Side-chain changes in a minibinder against a ComF family protein

The surface that this binder covers, on a ComF family protein from Dermacoccaceae, is formed by helices and the loops next to them, with small alanines and larger aliphatic residues set among charged side chains. The binder is a helical protein of 76 residues. All structures and changes in binding described here are computed, and none has been measured.

Target sequence: MPGAALQAFCDLALPRACAGCDEKRVALCERCLAELREALATPAFAALPSPCPVGFPTTWSQTPYDGAVAQLLRAFKDSGRSDLAPRLAKLLRSAVAGLAEYDESCLAALRSGRQMLVVPMPSRSTSTRARGREPTVELARLAVRGARPLVLCRALRTSAAGRDQAGLTAQERARNMHGAMRLTAIGRARVPGRFCVVVDDIVTTGSSLAEAHATLLDAGAAGVAAATVAATQRYGG

Starting binder: MTEEEEKERERRLERTVKIYLEVEPEGVDPETLERWKKFKEELRKKDIPPSEKLREIRRFLIDNGIDDFDLVLQAL

Co-folded model of the target and the binder:
């Protein structure tokens, strides 16, 4: 599908409709822009899934997953609206600041003279990788730009368990699927002794963040916390 | 959060606002810096909660394109 004309259009960021509300012939209408500015101005909050998975790390999110922000996150992830990345990355960086305001270990790490690792959550879907995009990495890269205490570190990957499972029994596949998150080579080199902030666009159940927390602690991280653009704010059973 | 944790957070917000009133952003043009100084003088006069003062500070930074993470870190 992507041709030179389509890529040129996307590079110019001239979408046919507002990503948040479908207003014609604007990239983002004034109302959706106002919602984004308000989300950014509002203090980040502690995300708390209900039920909360064992090992869920201290997690700060900038905004509820609703309204214009939810639509913009979907457009960014599912519809290739990469023009939204800078605005969404500012929300993510603001969540990191909110985490540092709350978590003394995180603030100490930011002030230590040692850079804090910002670790994007890996894509779980092979179809996302097949489409050639890593939305969470795009956000993380922009979030650390110009913020000297923060360094992007792609420390986590999903294992290729689905393809590597061809010769495994059902029991072996179950064990391989559980704990499928792994360190990358750079993660093994850089994570020991460093404070890590795992980042993602949305926290829902929190199970992936709990897995990332355990994986990074096992690798010797000095501390692990998380920040997301949005949280679903789901409570109850 | 417990009542004690909420009170501690409020004290931190108040301290954060006070530090913002003492610092200046780097890398901004002189007109934006003058607007920042004037904004801070007006904010000092307002009798509103620290959380609302912080919201106004964040809105000013956003509206003026001030994306200075070191400034944020100094205020924390």
């Amino acid at each position: 599908m992507p041709g030179a004309a389509l890529q040129a259009f996307c590079d110019l960021a001239l979408p046919r409709a507002c990503a948040g509300c479908d207003e014609k012939r604007v990239a983002l209408c004034e109302r959706c822009l106002a919602e984004l500015r308000e989300a950014l101005a509002t203090p980040a909050f502690a995300a708390l899934p209900s039920p909360c998975p064992v090992g869920f790390p201290t997690t700060w999110s900038q905004t509820p997953y609703d309204g214009a922000v939810a639509q913009l996150l979907r457009a960014f992830k599912d519809s290739g609206r990469s023009d939204l990345a800078p605005r969404l990355a500012k929300l993510l960086r603001s969540a990191v600041a909110g985490l540092a305001e709350y978590d003394e270990s995180c603030l100490a790490a930011l002030r230590s003279g040692r850079q804090m690792l910002v670790v994007p959550m890996p894509s779980r879907s092979t179809s996302t990788r097949a489409r050639g995009r890593e939305p969470t990495v795009e956000l993380a890269r922009l979030a650390v730009r110009g913020a000297r205490p923060l360094v992007l570190c792609r420390a986590l990957r999903t294992s290729a368990a689905g393809r590597d499972q061809a010769g495994l029994t059902a029991q072996e596949r179950a064990r391989n699927m559980h704990g499928a998150m792994r360190l990358t080579a750079i993660g093994r080199a850089r994570v020991p002794g460093r404070f890590c902030v795992v980042v993602d666009d949305i926290v829902t159940t929190g199970s992936s963040l709990a897995e990332a927390h355990a994986t990074l602690l096992d690798a010797g991280a000095a501390g692990v916390a998380a920040a997301t653009v949005a949280a679903t704010q789901r409570y109850g059973g | 959060m417990t009542e004690e944790e909420e009170k501690e957070r409020e004290r931190r917000l108040e301290r954060t606002v006070k530090i913002y009133l003492e610092v200046e952003p780097e890398g901004v043009d002189p007109e934006t810096l003058e607007r920042w100084k004037k904004f801070k003088e007006e904010l000092r006069k307002k009798d509103i909660p620290p959380s609302e003062k912080l919201r106004e500070i964040r809105r000013f930074l956003i509206d003026n394109g001030i994306d200075d993470f070191d400034l944020v870190l100094q205020a924390l």

In the starting model, the binder's third helix pairs R55 and R59 with target E38 and rests I62 against target L40 and A41. Its fourth helix lays F69, L73 and L76 along a largely nonpolar stretch. Each step mutates the parent, meaning the best design so far, and mutations are carried forward only when the variant improves on it.

Step 1 combines R12Y, in the first helix, with I62D. R12 grazes target E101, Y102 and E104, while I62 covers target L40 and A41. In predicted affinity the variant comes out about even with the parent. Y12 lies against target W60, E101 and Y102 and hydrogen bonds to the G98 backbone, and D62 forms salt bridges with target R37 and K90. These gains may be offset by the cost of partly burying a carboxylate.

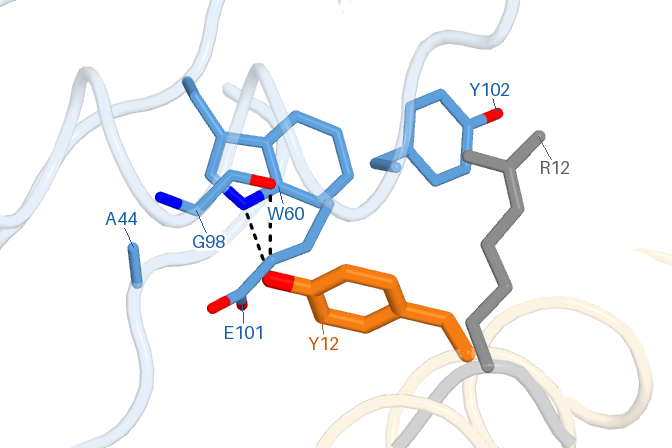
R12Y near target W60, E101 and Y102, with the old binder laid onto the new pose; close-ups show the old side chain in gray, the new in orange and target residues in blue. Dashes in these pictures mark polar contacts in a single prediction; some don't hold up in repeat predictions, and the text doesn't count them.

Step 2 makes F69G, D70W and L76V in the fourth helix. F69 sits among target R93, A97, A147, P149 and L150, D70 has no consistent partner, and L76 meets target L107. Introducing the three is predicted to decrease affinity. The variant cannot be placed reliably on the target, so contacts offer no explanation, although glycine plausibly empties a hydrophobic site and weakens the helix.

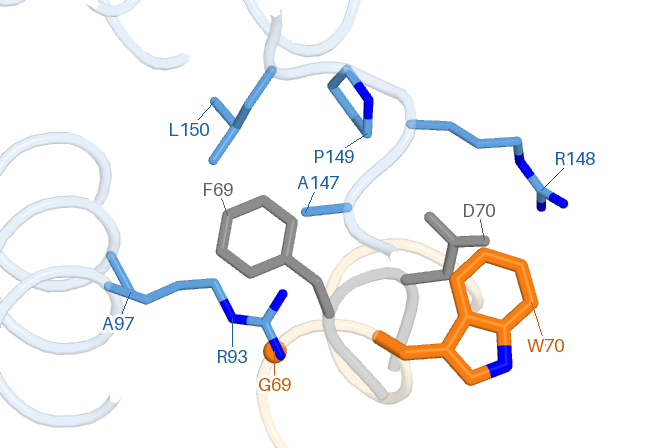
F69G and D70W, with the variant laid onto the earlier design's pose, near target R93, A97, A147 and L150.

Step 3 introduces D68P at the start of the fourth helix, where the aspartate makes no lasting contact with the target. With this mutation the complex is expected to be more stable, and the variant becomes the parent. P68 only brushes target A97, but binder T16 and R58 now reach target E101, while R55 loses its salt bridge. Proline suits the first turn of a helix, so it may act by settling the backbone.

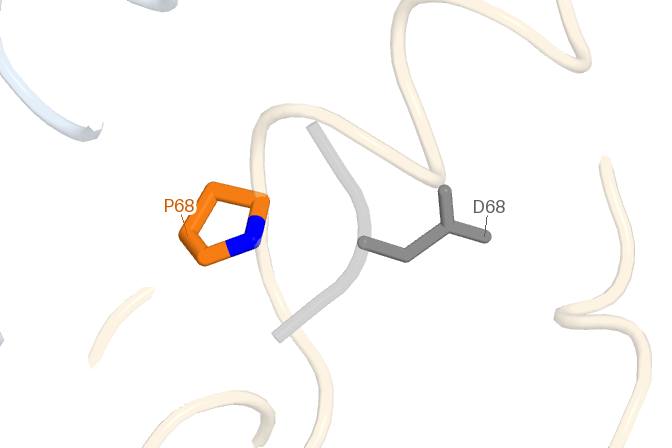
D68P, with the old binder laid onto the new pose and no target residue near enough to draw.

Step 4 pairs R59W with F69R. R59 has a salt bridge to target E38 and touches A41, and F69 lies against target V96, A97, A147 and L150. The variant's predicted affinity falls far behind the parent's, and no dependable arrangement of the complex emerges. Placing a charge in a nonpolar site is a likely cause, though removing the E38 pairing may contribute.

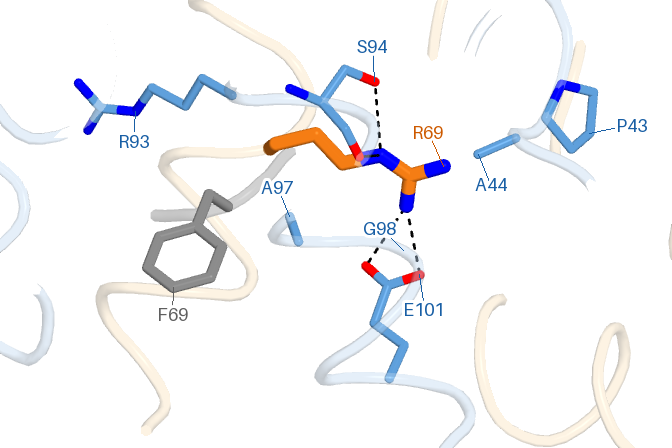
F69R, shown with target P43, R93, S94, A97 and E101.

Step 5 makes R12Q and V72A. R12 leans on target Y102, and V72, in the fourth helix, lightly touches target A97, A100 and E101. Together the mutations lower the computed affinity. Q12 only skims target Y102 and E104, and A72 has no regular contact, suggesting that the shorter side chains cover too little surface.

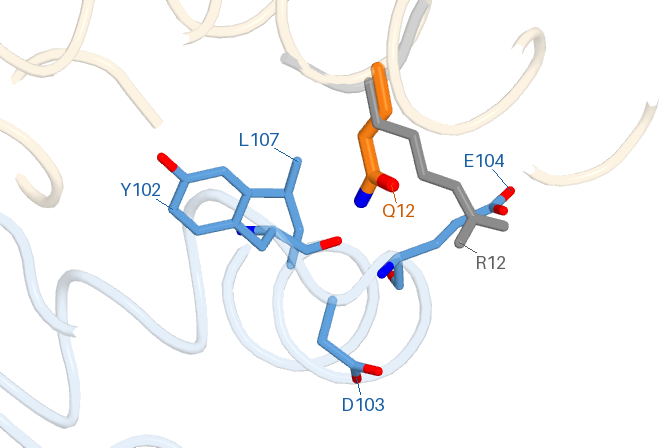
R12Q near target Y102, E104 and L107, with the old binder laid onto the new pose.

Step 6 brings together E5F, Y20W and I62V. In the first helix, E5 hydrogen bonds to target Y235 and Y20 to target E101, while I62 rests on target L40 and A41. The complex is predicted to be about as stable as before. Each new residue keeps the same neighbours, but both hydrogen bonds disappear, perhaps compensated by the broader aromatic surfaces.

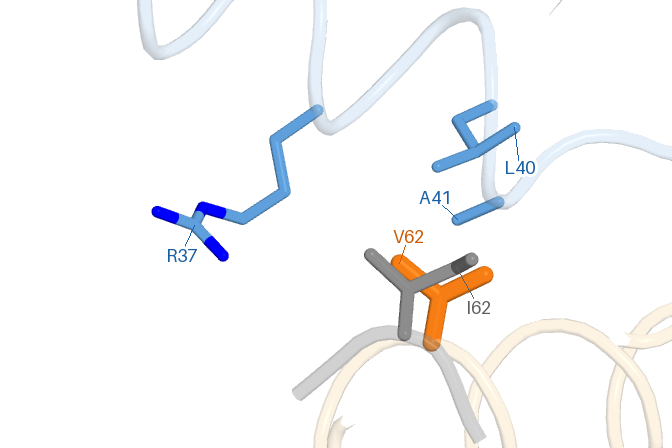
I62V beside target R37, L40 and A41.

Step 7 makes I62F alone, replacing the isoleucine that spans target L40 and A41. Set against the parent, the variant comes out behind in modelled affinity. F62 keeps target L40 but loses A41, so in this setting the rigid ring probably fits the surface less well than the branched chain.

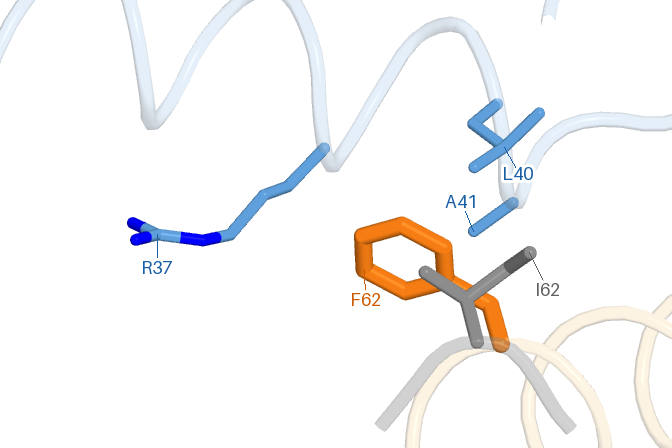
I62F beside target R37, L40 and A41.

Step 8 combines I19R with F69L. I19, in the first helix, has no settled partner, whereas F69 contacts target V96, A97, A147 and L150. Introducing the pair greatly increases predicted affinity, and both are carried forward. L69 lies against target R93 and A97, and R19 approaches target R111, a like charge. These contacts do not explain so large a gain. Leucine may fit the site more easily than a ring, but neither mutation can be credited separately.

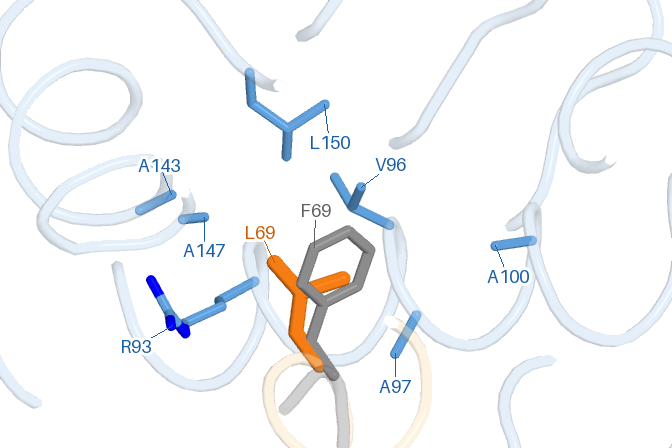
F69L among target R93, V96, A97, A147 and L150.

Step 9 makes R58V and V72M. From the third helix, R58 touches target A41, hydrogen bonds to S94 and pairs with E101; binder V72 contacts target A97. With both mutations the complex is expected to be less stable. V58 meets target A41 and P43, and M72 reaches target A100, E101 and L110. The added nonpolar contact apparently fails to repay the loss of arginine's polar links.

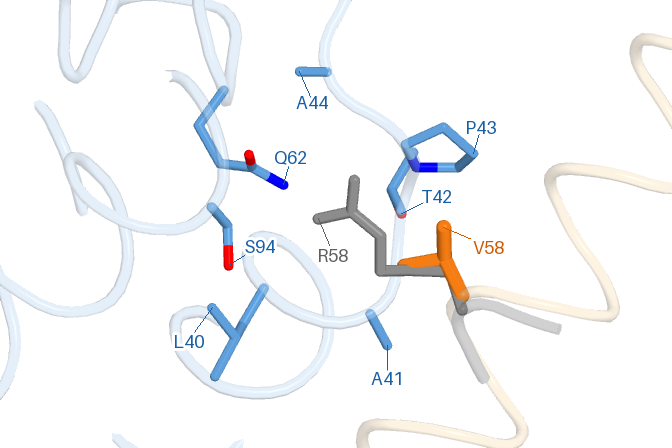
R58V near target L40, A41, P43 and S94.

Step 10 joins the reversion R19I to P68I. R19 sits close to target R111, and P68 just reaches target S94 and A97. The variant trails the parent in predicted affinity. I19 finds no steady partner, and I68 makes only glancing contact with target L40, S94 and A97. Any relief of charge repulsion seems outweighed by losing the arginine, the proline's backbone constraint, or both.

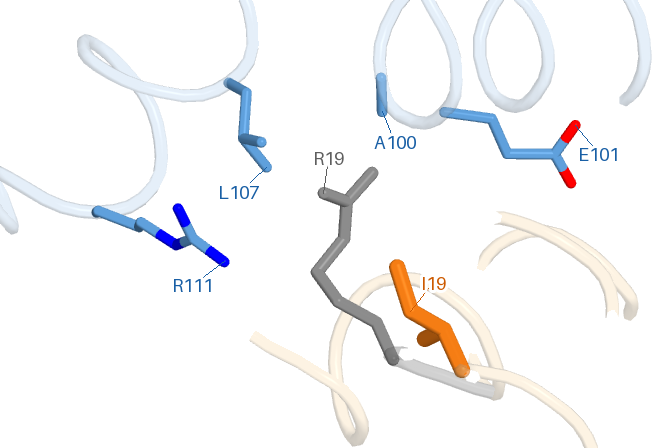
R19I near target A100, E101, L107 and R111.

Step 11 places R55V and I62K in the third helix, where R55 touches target P43 and I62 covers target L40 and A41. The mutations leave computed affinity essentially unchanged. V55 retains target P43, and K62 lies along target R37 and A41. Since R55 has no salt bridge in this parent, valine probably sacrifices little, and lysine's hydrocarbon stem may stand in for isoleucine.

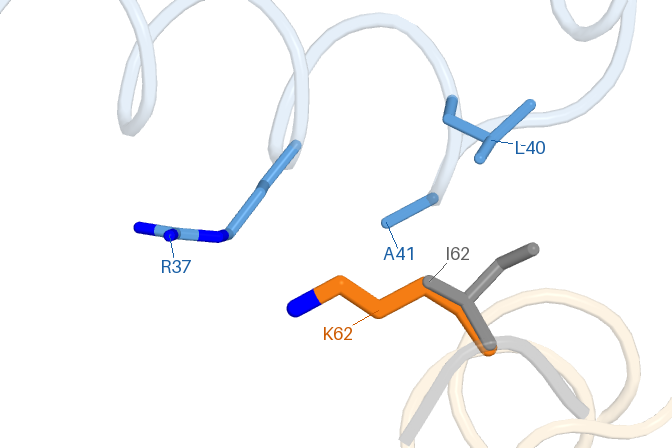
I62K beside target R37, L40 and A41.

Step 12 makes L13E, R59L and D67E. L13, in the first helix, contacts target Y102, R59 pairs with target E38, and the loop residue D67 pairs with target R93. The resulting complex is modelled as less stable. E67 forms salt bridges with both target K90 and R93, but E13 loses the tyrosine and L59 touches only target A41. Those losses presumably outweigh the extra ion pairing.

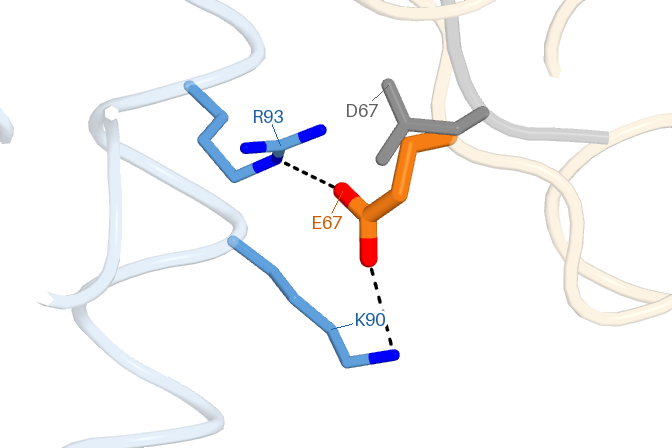
D67E with target K90 and R93.

Step 13 combines R15V with L69M. R15, in the first helix, forms a salt bridge with target E104, and L69 rests on target R93 and A97. Predicted affinity comes out roughly level with the parent's. V15 loses contact, while M69 adds target V96 and L150. Either the effects cancel, or the salt bridge matters little and methionine serves about as well as leucine.

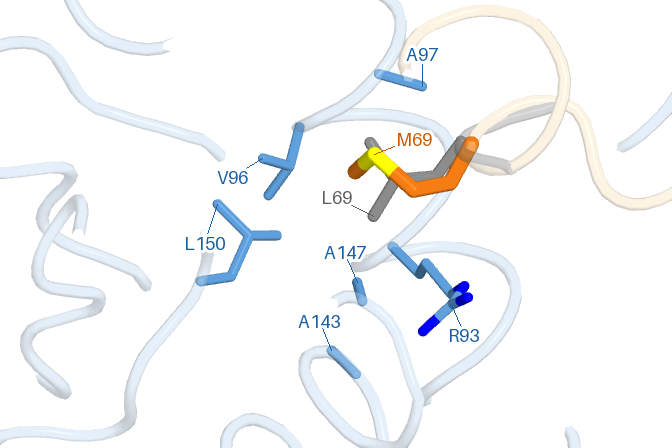
L69M among target R93, V96, A97 and L150.

Step 14 alters the first helix with L13F, R15L and Y20H. The old residues engage target Y102, E104 and E101, respectively. Introducing the three makes little difference to predicted affinity. F13 reaches target W60 as well as Y102, H20 preserves the hydrogen bond to target E101, and L15 has no partner. Keeping a hydrophobic group at 13 and a donor at 20 may be what holds the balance.

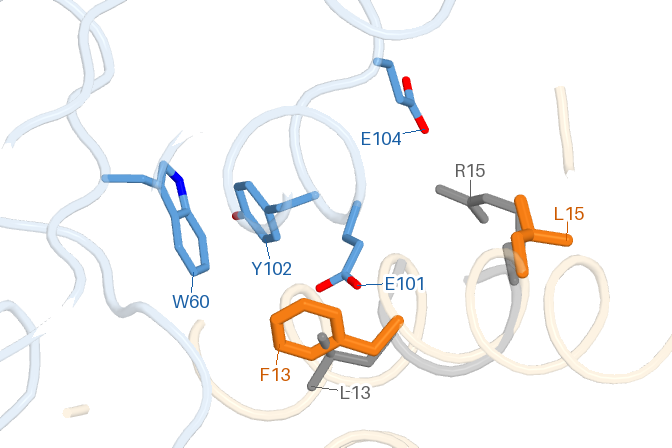
L13F and R15L near target W60, E101, Y102 and E104.

Step 15 makes T16V, I62F and D70L. T16 hydrogen bonds to the backbone of target E101, I62 covers target L40 and A41, and D70 now pairs with target R93. The complex is predicted to be more stable, and all three enter the parent. V16 contacts target E101 and Y102, F62 spans target R37, L40 and A41, and L70 meets target A147, while binder R19 takes over the backbone hydrogen bond. Broader nonpolar contact is a plausible cause. Because I62F alone is unfavorable in step 7, either its companions supply the gain or the ring fits better in this altered setting.

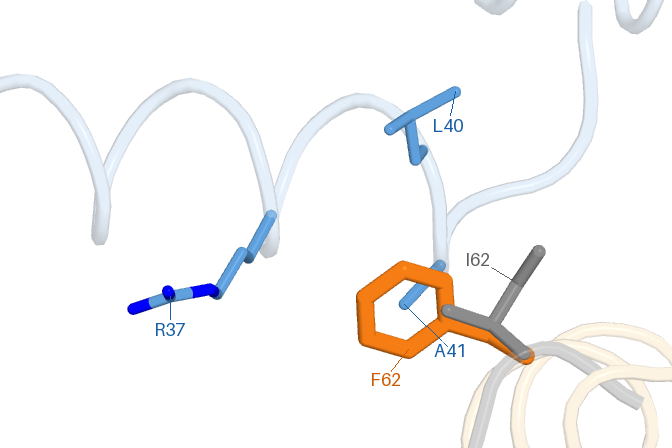
I62F with target R37, L40 and A41.

Step 16 combines R12Q, V16A and R19I. R12 touches target Y102, V16 lies over target E101 and Y102, and R19 bonds to the target's E101 backbone. In computed affinity the variant falls behind the parent. Q12 keeps the tyrosine but A16 does not, and I19 trades the hydrogen bond for contact with target L107. A looser hold around target E101 and Y102 is the likely cost.

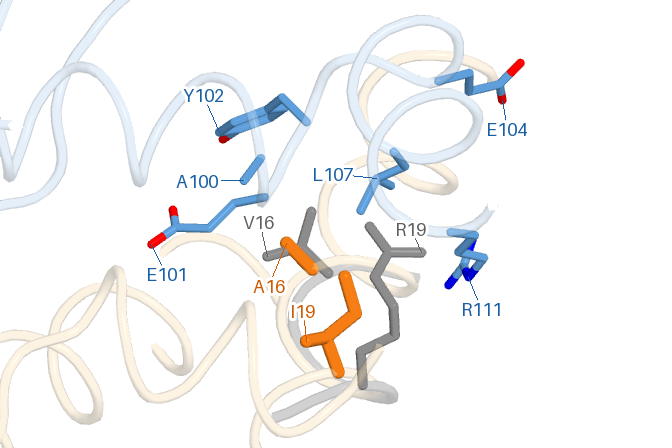
R19I and V16A near target E101, Y102, L107 and R111.

Step 17 introduces L13D alone, at the leucine lying against target Y102. The mutation decreases predicted affinity. D13 still touches the tyrosine and even hydrogen bonds to it, but stripping water from a carboxylate probably costs more than that bond returns. This reading agrees with the variants carrying glutamate and phenylalanine here.

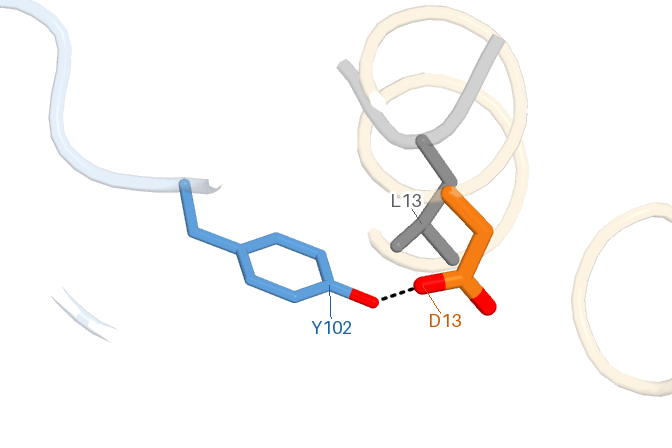
L13D beside target Y102.

The best design overall comes from step 15. It carries T16V, I19R, I62F, D68P, F69L and D70L, and is predicted to bind far better than the starting binder, with a confidently modelled interface.

Final binder: MTEEEEKERERRLERVVKRYLEVEPEGVDPETLERWKKFKEELRKKDIPPSEKLREIRRFLFDNGIDPLLLVLQAL

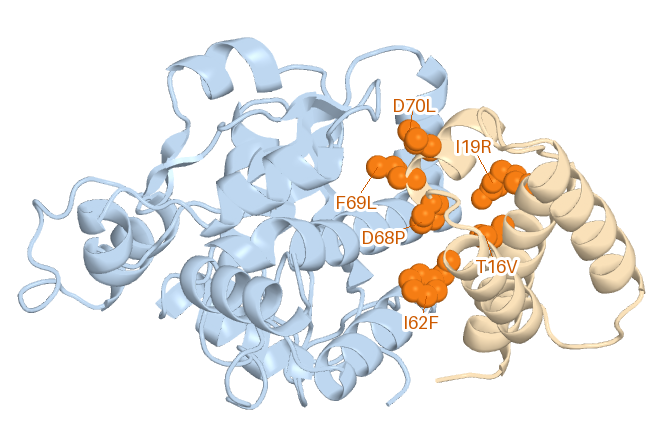
The whole final complex, with the target in pale blue, the binder in pale orange and side chains that differ from the start as orange spheres.

Against this target, the predictions favor an aliphatic fourth helix that begins with proline at 68. Binder position 69 suits leucine, or apparently methionine, against target V96, A97 and L150, while L70, V72, L73 and L76 extend the contact toward target A147, A100 and L110. On the first helix they favor hydrophobic residues at 13 and 16 against target Y102, with arginine at 19 and, less strictly, a hydrogen bond donor at 20 near target E101. Binder R58, R59 and D67 complement the charges of target E101, E38 and R93, respectively.

Binder positions 15 and 55 appear tolerant, and 62 accepts varied chemistry, though phenylalanine there is no gain alone. The predictions disfavor an acid at 13, as well as variants that put glycine or arginine at 69, shrink 16 or 72 to alanine, or give up the arginines at 19, 58 or 59. Only D68P, I62F and L13D are tested singly, so the other preferences remain inferences from mutations made together.